Researcher: The target ends in an exposed-looking leucine, and the starting binder gathers side chains around it. The target is a DUF2513 domain-containing protein from Bacillota, and the binder is a 91-residue minibinder.

Target sequence: MKLNINCVRDTLIALENMSSLEDGLTPKYLSIEDFENNQNTSKYSKKEIVYTLKKLKEGGLIIANFQYADNELYMATITELTYEGHQYLETISNSKIFDMAMNKLDELGSGVTLDILKALCTKLLKEKLGL

Starting binder: QSFDDYREEFQERQGVNFDEFSEEELEELSAQPGLKPISEVDFSNKEEAEEYMEDYREAFLAAKHLLSDEEKGKVFANMALAEKLFERANQ

Here is the predicted structure of the unmutated complex.
């Protein structure tokens, strides 16, 4: 299954918006269903949402726990973006730059990683700023 | 959390005021190897100039955590230059 960078960006936005402290002290625990119902991510299948969340956790961008029973996903809890997750989202957040990055990646036909997307958006941002 | 808020914080922290620099000084400070250099912008075309400046602000806001203080200085010098060129063209 290939990483969908639109799903990456939409999932990070959704998590940022849904993250909160329930009583000022305790983080809200989110489920896969919360993402299935969120306006930004409801267009993606459950399978694609789960794949994206797992890759974001592996990349150190989110705090999440995935529990399996009999080789099937039993439970997932997602709480928040990490510090690196906030910075990553910020780097890919500009829609004009992200669209440019998407077009370039589609032209190359290459597999996309979180690092490649970040590097391309960083390059395009610096070019826009004249740096 | 606006571009102007970050510029004001930078200016206070570094002890500088970009509004007091000449256009020539700002050009030297800003360095311009970008995709559309500021010299190619028609500042007498209000829509083009306002789009350039807004796009520039938005790019900074997305990139700010990636920039050194030296790079931020170049960004703020370039925006100050753009603002002076816009003001001059629309007198």
């Amino acid at each position: 299954m290939k990483l969908n960078i639109n799903c990456v960006r939409d999932t990070l936005i959704a998590l940022e918006n849904m993250s909160s402290l329930e009583d000022g002290l305790t983080p809200k625990y989110l489920s896969i269903e919360d993402f299935e119902n969120n306006q930004n991510t409801s267009k993606y299948s459950k399978k694609e949402i789960v794949y994206t969340l797992k890759k974001l956790k592996e990349g150190g961008l989110i705090i999440a726990n995935f529990q399996y029973a009999d080789n099937e996903l039993y439970m997932a809890t997602i709480t928040e973006l990490t510090y690196e997750g906030h910075q990553y989202l910020e780097t890919i957040s500009n829609s004009k730059i992200f669209d440019m990055a998407m077009n370039k990646l589609d032209e190359l036909g290459s597999g996309v990683t979180l690092d490649i997307l970040k590097a391309l958006c960083t390059k395009l941002l610096k070019e826009k700023l004249g740096l | 959390q606006s571009f102007d808020d970050y510029r004001e914080e930078f200016q206070e922290r570094q002890g500088v005021n970009f509004d007091e620099f000449s256009e020539e000084e700002l050009e030297e400070l800003s360095a311009q190897p970008g995709l559309k250099p500021i010299s190619e912008v028609d500042f007498s075309n209000k829509e083009e100039a306002e789009e350039y400046m807004e796009d520039y602000r938005e790019a900074f806001l997305a990139a700010k955590h990636l920039l050194s203080d030296e790079e931020k200085g170049k960004v703020f010098a370039n925006m100050a230059l753009a603002e002076k060129l816009f003001e001059r063209a629309n007198q």

Where do they meet?

Modeller: That final leucine, L131, follows a target helix bearing T122, L125 and L129. The binder's fourth helix lies against this stretch and against the target's Q87, E90, T91 and K96, while its third and fifth helices flank the tail. Every structure and binding effect here is a computed prediction, not an experimental finding.

Researcher: What about L35I/Y56S/A62R in the binder? L35 touches the target's E127, Y56 rests on L129 and hydrogen-bonds to its backbone, and A62 meets L125.

Modeller: This mutant is predicted to be very harmful, and no reliable pose emerges. Losing the ring or crowding L125 with arginine could be responsible, but the three mutations can't be separated.

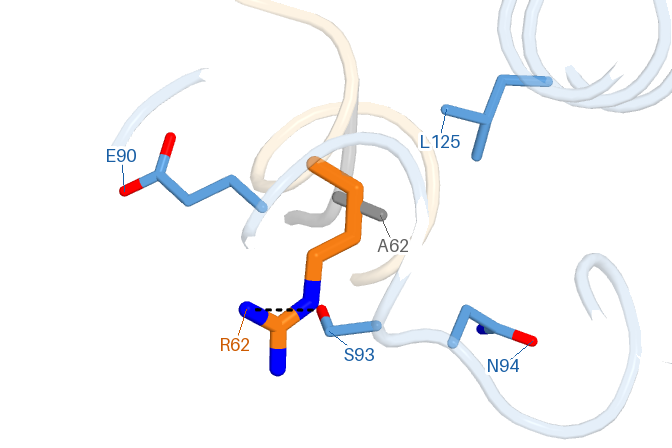
A62R near the target's E90, S93, N94 and L125, with the old side chain in gray, the new one in orange and target residues in blue. Only one of the repeated predictions is pictured each time, with dashes for its possible hydrogen bonds; the discussion ignores those that don't recur across predictions.

Researcher: And L66Y? The binder's leucine sits against the target's T122.

Modeller: It is predicted to be harmful. Tyrosine keeps T122 and also reaches T91 and K118, so touching more is not enough. The ring may fit less comfortably between these helices.

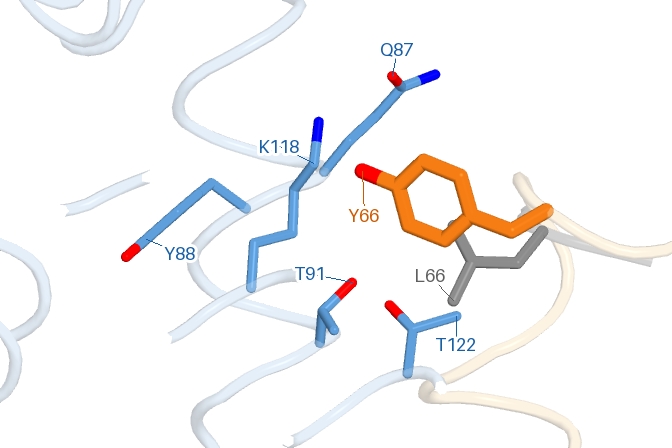
L66Y with the target's Q87, Y88, T91, K118 and T122.

Researcher: Take L61F/L67Q/E71I. The binder's L61 grazes the target's E90. Its loop residue L67 and fifth-helix E71 both touch L131, and E71 pairs with K126.

Modeller: The combination is predicted to be severely harmful, leaving the placement uncertain. It removes both a nonpolar contact and a salt bridge near the tail, and either might matter.

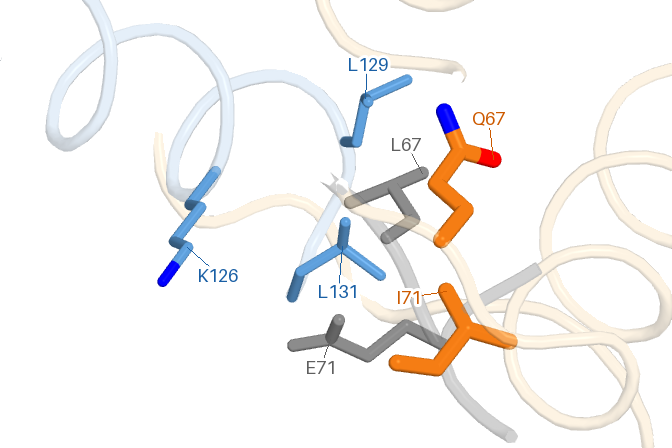
E71I and L67Q beside the target's K126, L129 and L131.

Researcher: How does Y56R fare alone, replacing the ring and hydrogen bond at the target's L129?

Modeller: It is predicted to be helpful and becomes the running best. Arginine still lies against L129 but bonds to the backbone of K128. Contact with G130 also shifts from the binder's P33 to A31 and Q32. Arginine's long stem can probably cover the leucine while its tip finds a backbone oxygen.

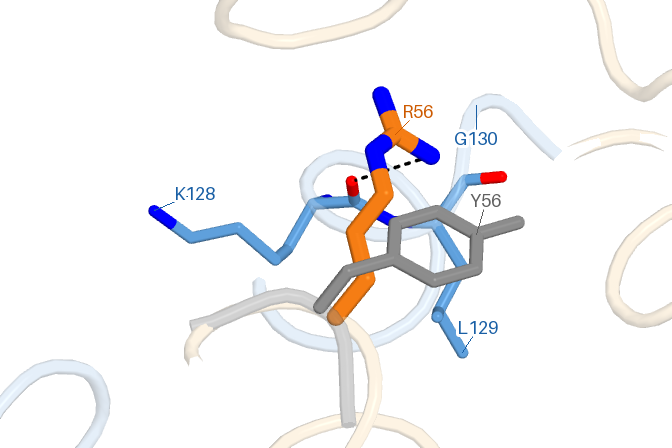
Y56R with the target's K128, L129 and G130.

Researcher: With R56 kept, what does A63K do? This fourth-helix alanine faces the target's L125.

Modeller: The mutation is predicted to be very harmful, and the model finds no convincing complex. A long, charged side chain probably has no room where a methyl group meets the leucine.

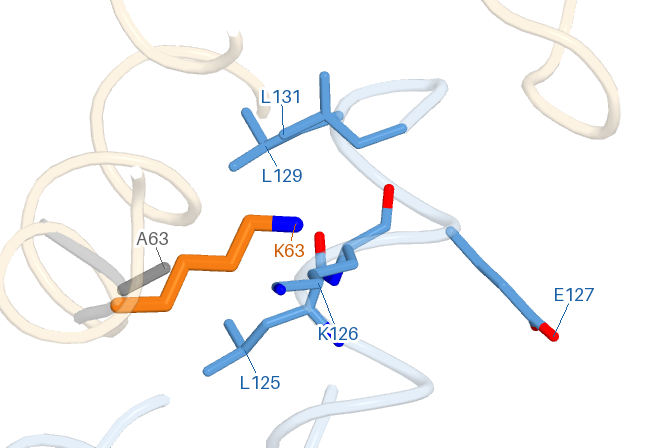
A63K laid onto the earlier design's pose, with the target's L125, K126, E127, L129 and L131.

Researcher: Its neighbour A62 also touches L125. What about A62N?

Modeller: That is predicted to be harmful. Asparagine keeps L125 and hydrogen-bonds to the target's S93, N94 and E90 backbone, but the binder's Q32 loses its bond to G130, and H65 no longer packs against E90. The new bonds may not repay the cost of burying a larger, polar group.

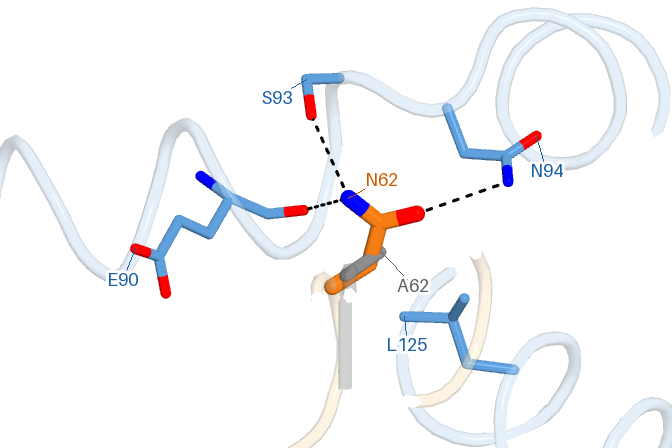
A62N among the target's E90, S93, N94 and L125.

Researcher: Consider L29S/R56F/H65N. The binder's L29, in its second helix, has no stable target contact. R56 meets K128 and L129, and H65 hydrogen-bonds to Q87, E90 and T91.

Modeller: Together they are predicted to be helpful, and all three enter the running best. F56 lies on L129, N65 touches Q87 and bonds to E90, and S29 makes no lasting contact. The binder's E51 gains a salt bridge to K96 and L66 reaches T91, though backbone bonds to E127 and G130 go. A ring on leucine is plausible chemistry, but no single mutation can take the credit.

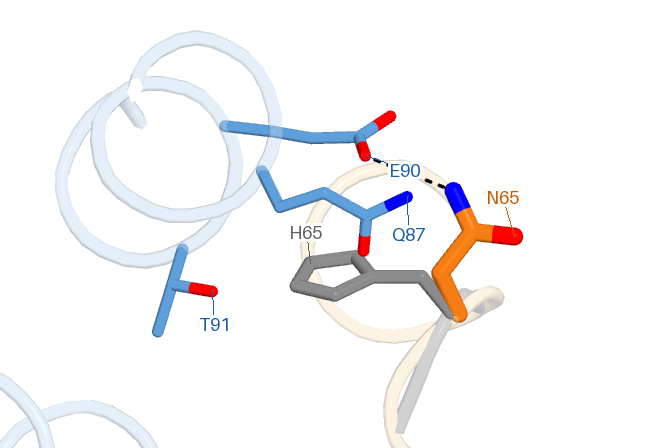
H65N beside the target's Q87, E90 and T91.

Researcher: The binder's L66 now touches both T91 and T122. How about L66N?

Modeller: Asparagine is predicted to be harmful here. It hydrogen-bonds to T91 but loses the packing on both threonines. Given the tyrosine result, this spot seems to prefer a medium-sized nonpolar group.

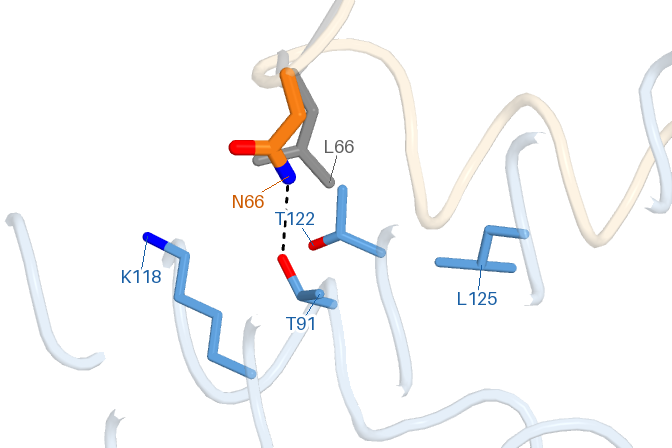
L66N with the target's T91, K118, T122 and L125.

Researcher: And F56L, at the ring that rests on the target's L129?

Modeller: The swap is predicted to be strongly harmful. Leucine still touches L129 and the binder's L35 gains contacts, but D55 stops packing on K96 and N78 loses a bond to the L129 backbone. Since arginine works here, greasiness alone can't be the requirement. Reach or a flat surface may matter.

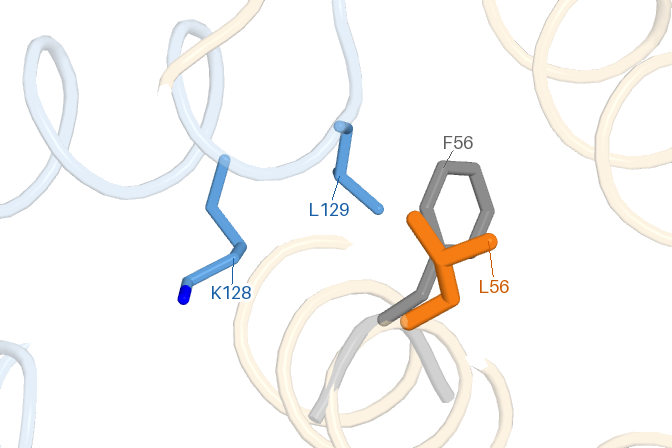
F56L beside the target's K128 and L129.

Researcher: What happens with A59V? That fourth-helix alanine nestles against the target's K128 and L129.

Modeller: It is predicted to be harmful. Valine keeps both and adds I97 and L125, but its branched side chain may crowd a close fit, and it suits a helix less well than alanine.

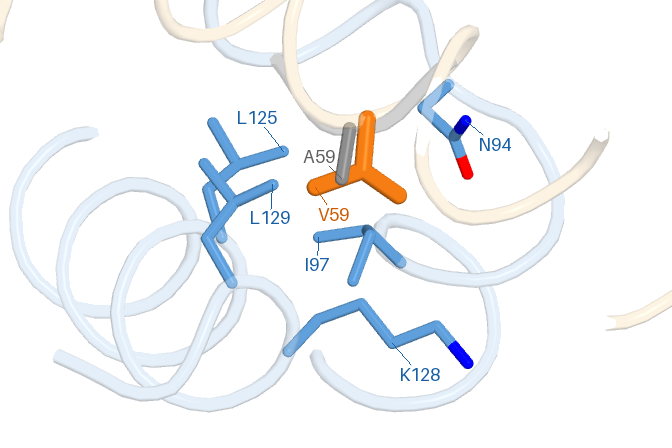
A59V with the target's N94, I97, L125, K128 and L129.

Researcher: What of L67F? In the running best, this loop leucine leans on the target's K126.

Modeller: The ring is predicted to be very harmful. It reaches L129 and L131 as well, but the binder's A62, N65 and L66 lose their packing on L125, Q87 and T122, respectively. The extra bulk probably levers the fourth helix away.

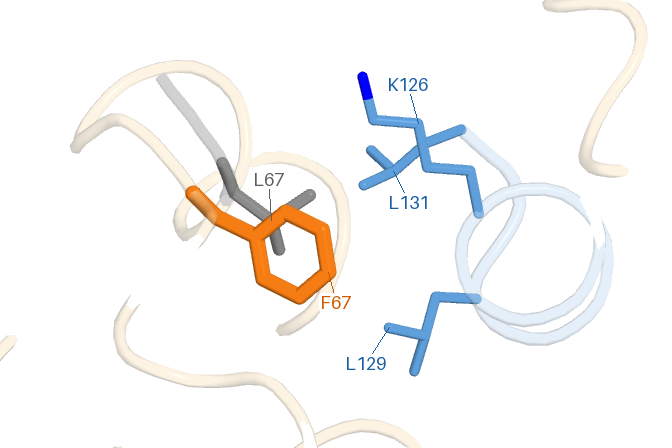
L67F with the target's K126, L129 and L131.

Researcher: How about G34Q/K64N/E71Q? The binder's G34, in the third helix, brushes G130. K64 pairs with the target's E90, while E71 pairs with K126 and touches L131.

Modeller: This mutant is predicted to be highly harmful. Q71 keeps L131, but both salt bridges vanish, and neither Q34 nor N64 holds a contact. Lost charge pairing is a likely cause, although replacing the glycine could contribute.

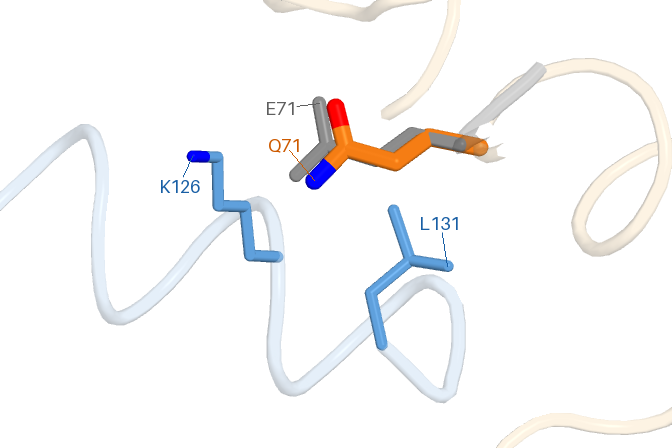
E71Q beside the target's K126 and L131.

Researcher: Back at the alanine against K128 and L129, what does A59L give?

Modeller: Leucine is predicted to be harmful. It adds the target's I97, while the binder's N78 loses its bond to L129. Leucine forms helices readily, so size looks like the problem it shares with valine.

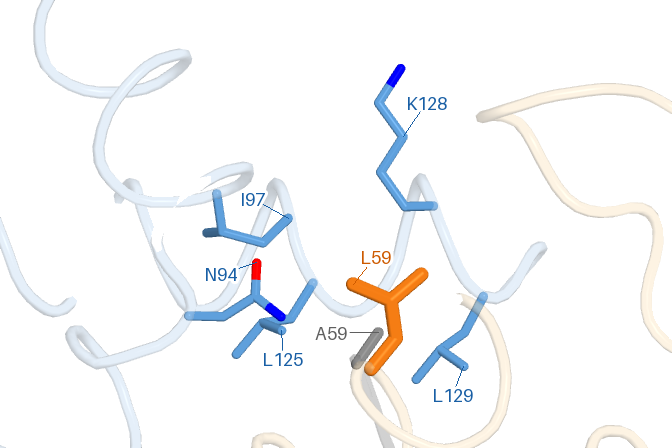
A59L with the target's N94, I97, L125, K128 and L129.

Researcher: Take Q32E/G34S/N65E. The binder's Q32 and G34 only skim G130, and N65 touches Q87 and bonds to E90.

Modeller: These are predicted to be very harmful together. E65 keeps Q87 but loses the bond, and the other two make no persistent contact. Glutamate may be repelled by the target's E90, though that effect isn't isolated.

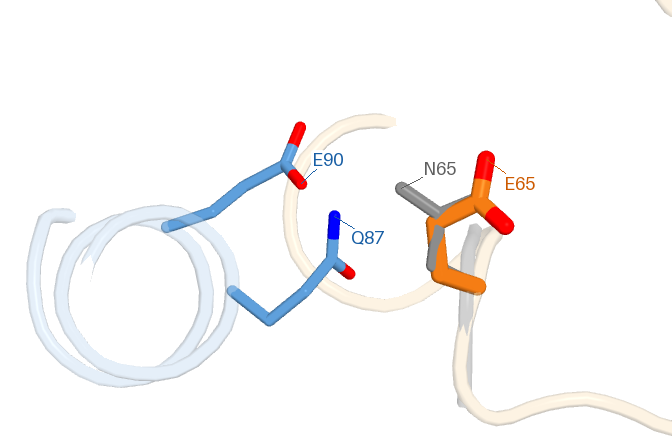
N65E beside the target's Q87 and E90.

Researcher: And L61I, where the binder's fourth helix only just reaches the target's E90?

Modeller: It is predicted to be harmless, with essentially no change, so the running best keeps leucine. Isoleucine is just as marginal to the interface, which probably explains the tolerance.

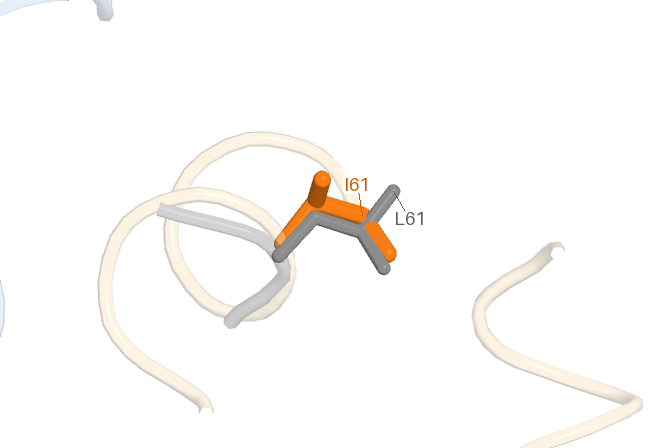
L61I, with no target residue near enough to be drawn.

Researcher: What about P37Q? This third-helix proline makes only glancing contact with the target's E127.

Modeller: The mutation is predicted to be helpful and joins the running best. Glutamine hydrogen-bonds to the E127 backbone, and the binder's P33 regains G130, although N78 loses its bond to L129. Proline can't donate a hydrogen bond, so the gain may come from the new donor, a more relaxed helix, or both.

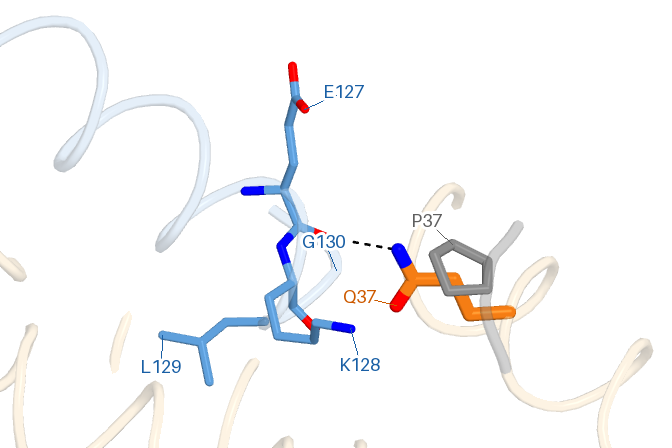
P37Q with the target's E127, K128, L129 and G130.

Researcher: Nearby, the binder's P33 rests on G130. How does P33K do?

Modeller: Lysine is predicted to be harmless but no real improvement, so proline stays. It touches G130 too, suggesting that this contact asks little of the side chain.

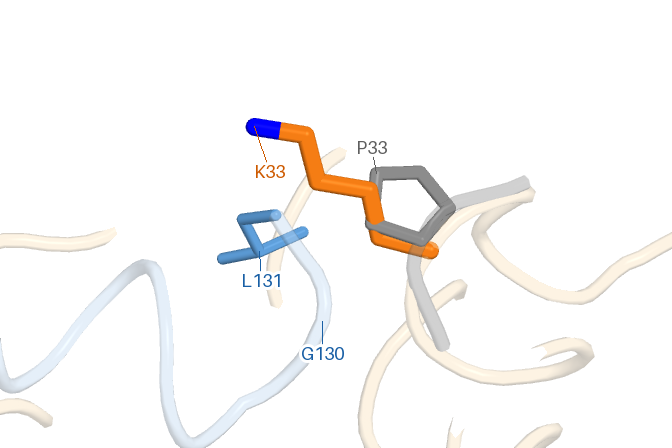
P33K beside the target's G130 and L131.

Researcher: And Q37I/F56K/A62E? The binder's Q37 bonds to the E127 backbone, F56 covers L129 and A62 meets L125.

Modeller: The trio is predicted to be very harmful. I37 loses the bond, K56 still touches L129, and E62 leaves L125 to bond with the target's N94. Each could contribute, though every mutant that enlarges A62 fares worse.

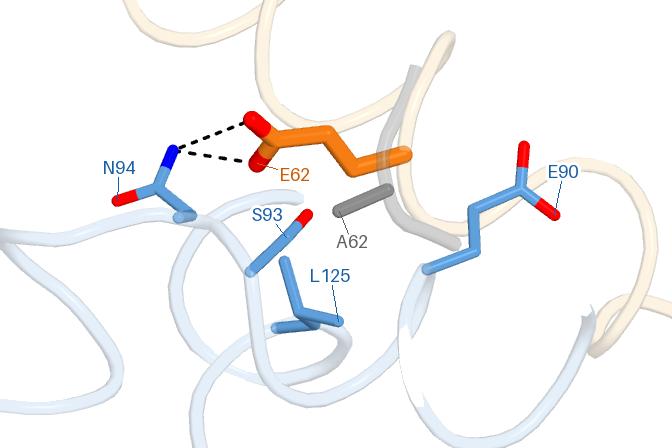
A62E with the target's E90, S93, N94 and L125.

Researcher: Which design comes out best overall?

Modeller: It carries L29S/P37Q/Y56F/H65N relative to the start. Its predicted binding is far better, and its modelled interface is confident.

Final binder: QSFDDYREEFQERQGVNFDEFSEEELEESSAQPGLKQISEVDFSNKEEAEEYMEDFREAFLAAKNLLSDEEKGKVFANMALAEKLFERANQ

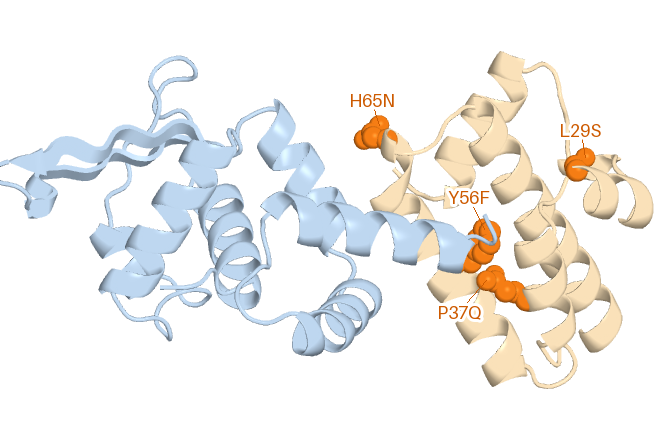
The whole final complex, with the target in pale blue, the binder in pale orange and the side chains that differ from the start as orange spheres.

Researcher: So what does this target want from a binder?

Modeller: The predictions favor a close fit around the target's L125, L129 and L131. On the binder, that means alanines at 59, 62 and 63, leucines at 66 and 67, and V75 against the tail. Position 56 needs to cover L129. Phenylalanine does so in the best design, and arginine improves on tyrosine, but leucine falls well short.

Around that core, the predictions favor glutamine at 37 bonding to the E127 backbone and a neutral polar residue at 65 near Q87 and E90. The best design also pairs the binder's E51 and D55 with K96, K64 with E90, and E71 with K126, though none of these pairs is tested alone. Positions 33 and 61 tolerate the swaps tried.

Avoid enlarging the alanines, putting rings at 66 or 67, or making 66 polar, and be wary of an acid at 65. Extra contacts often accompany poorer predicted binding here, so a snug fit appears to matter more than added bulk.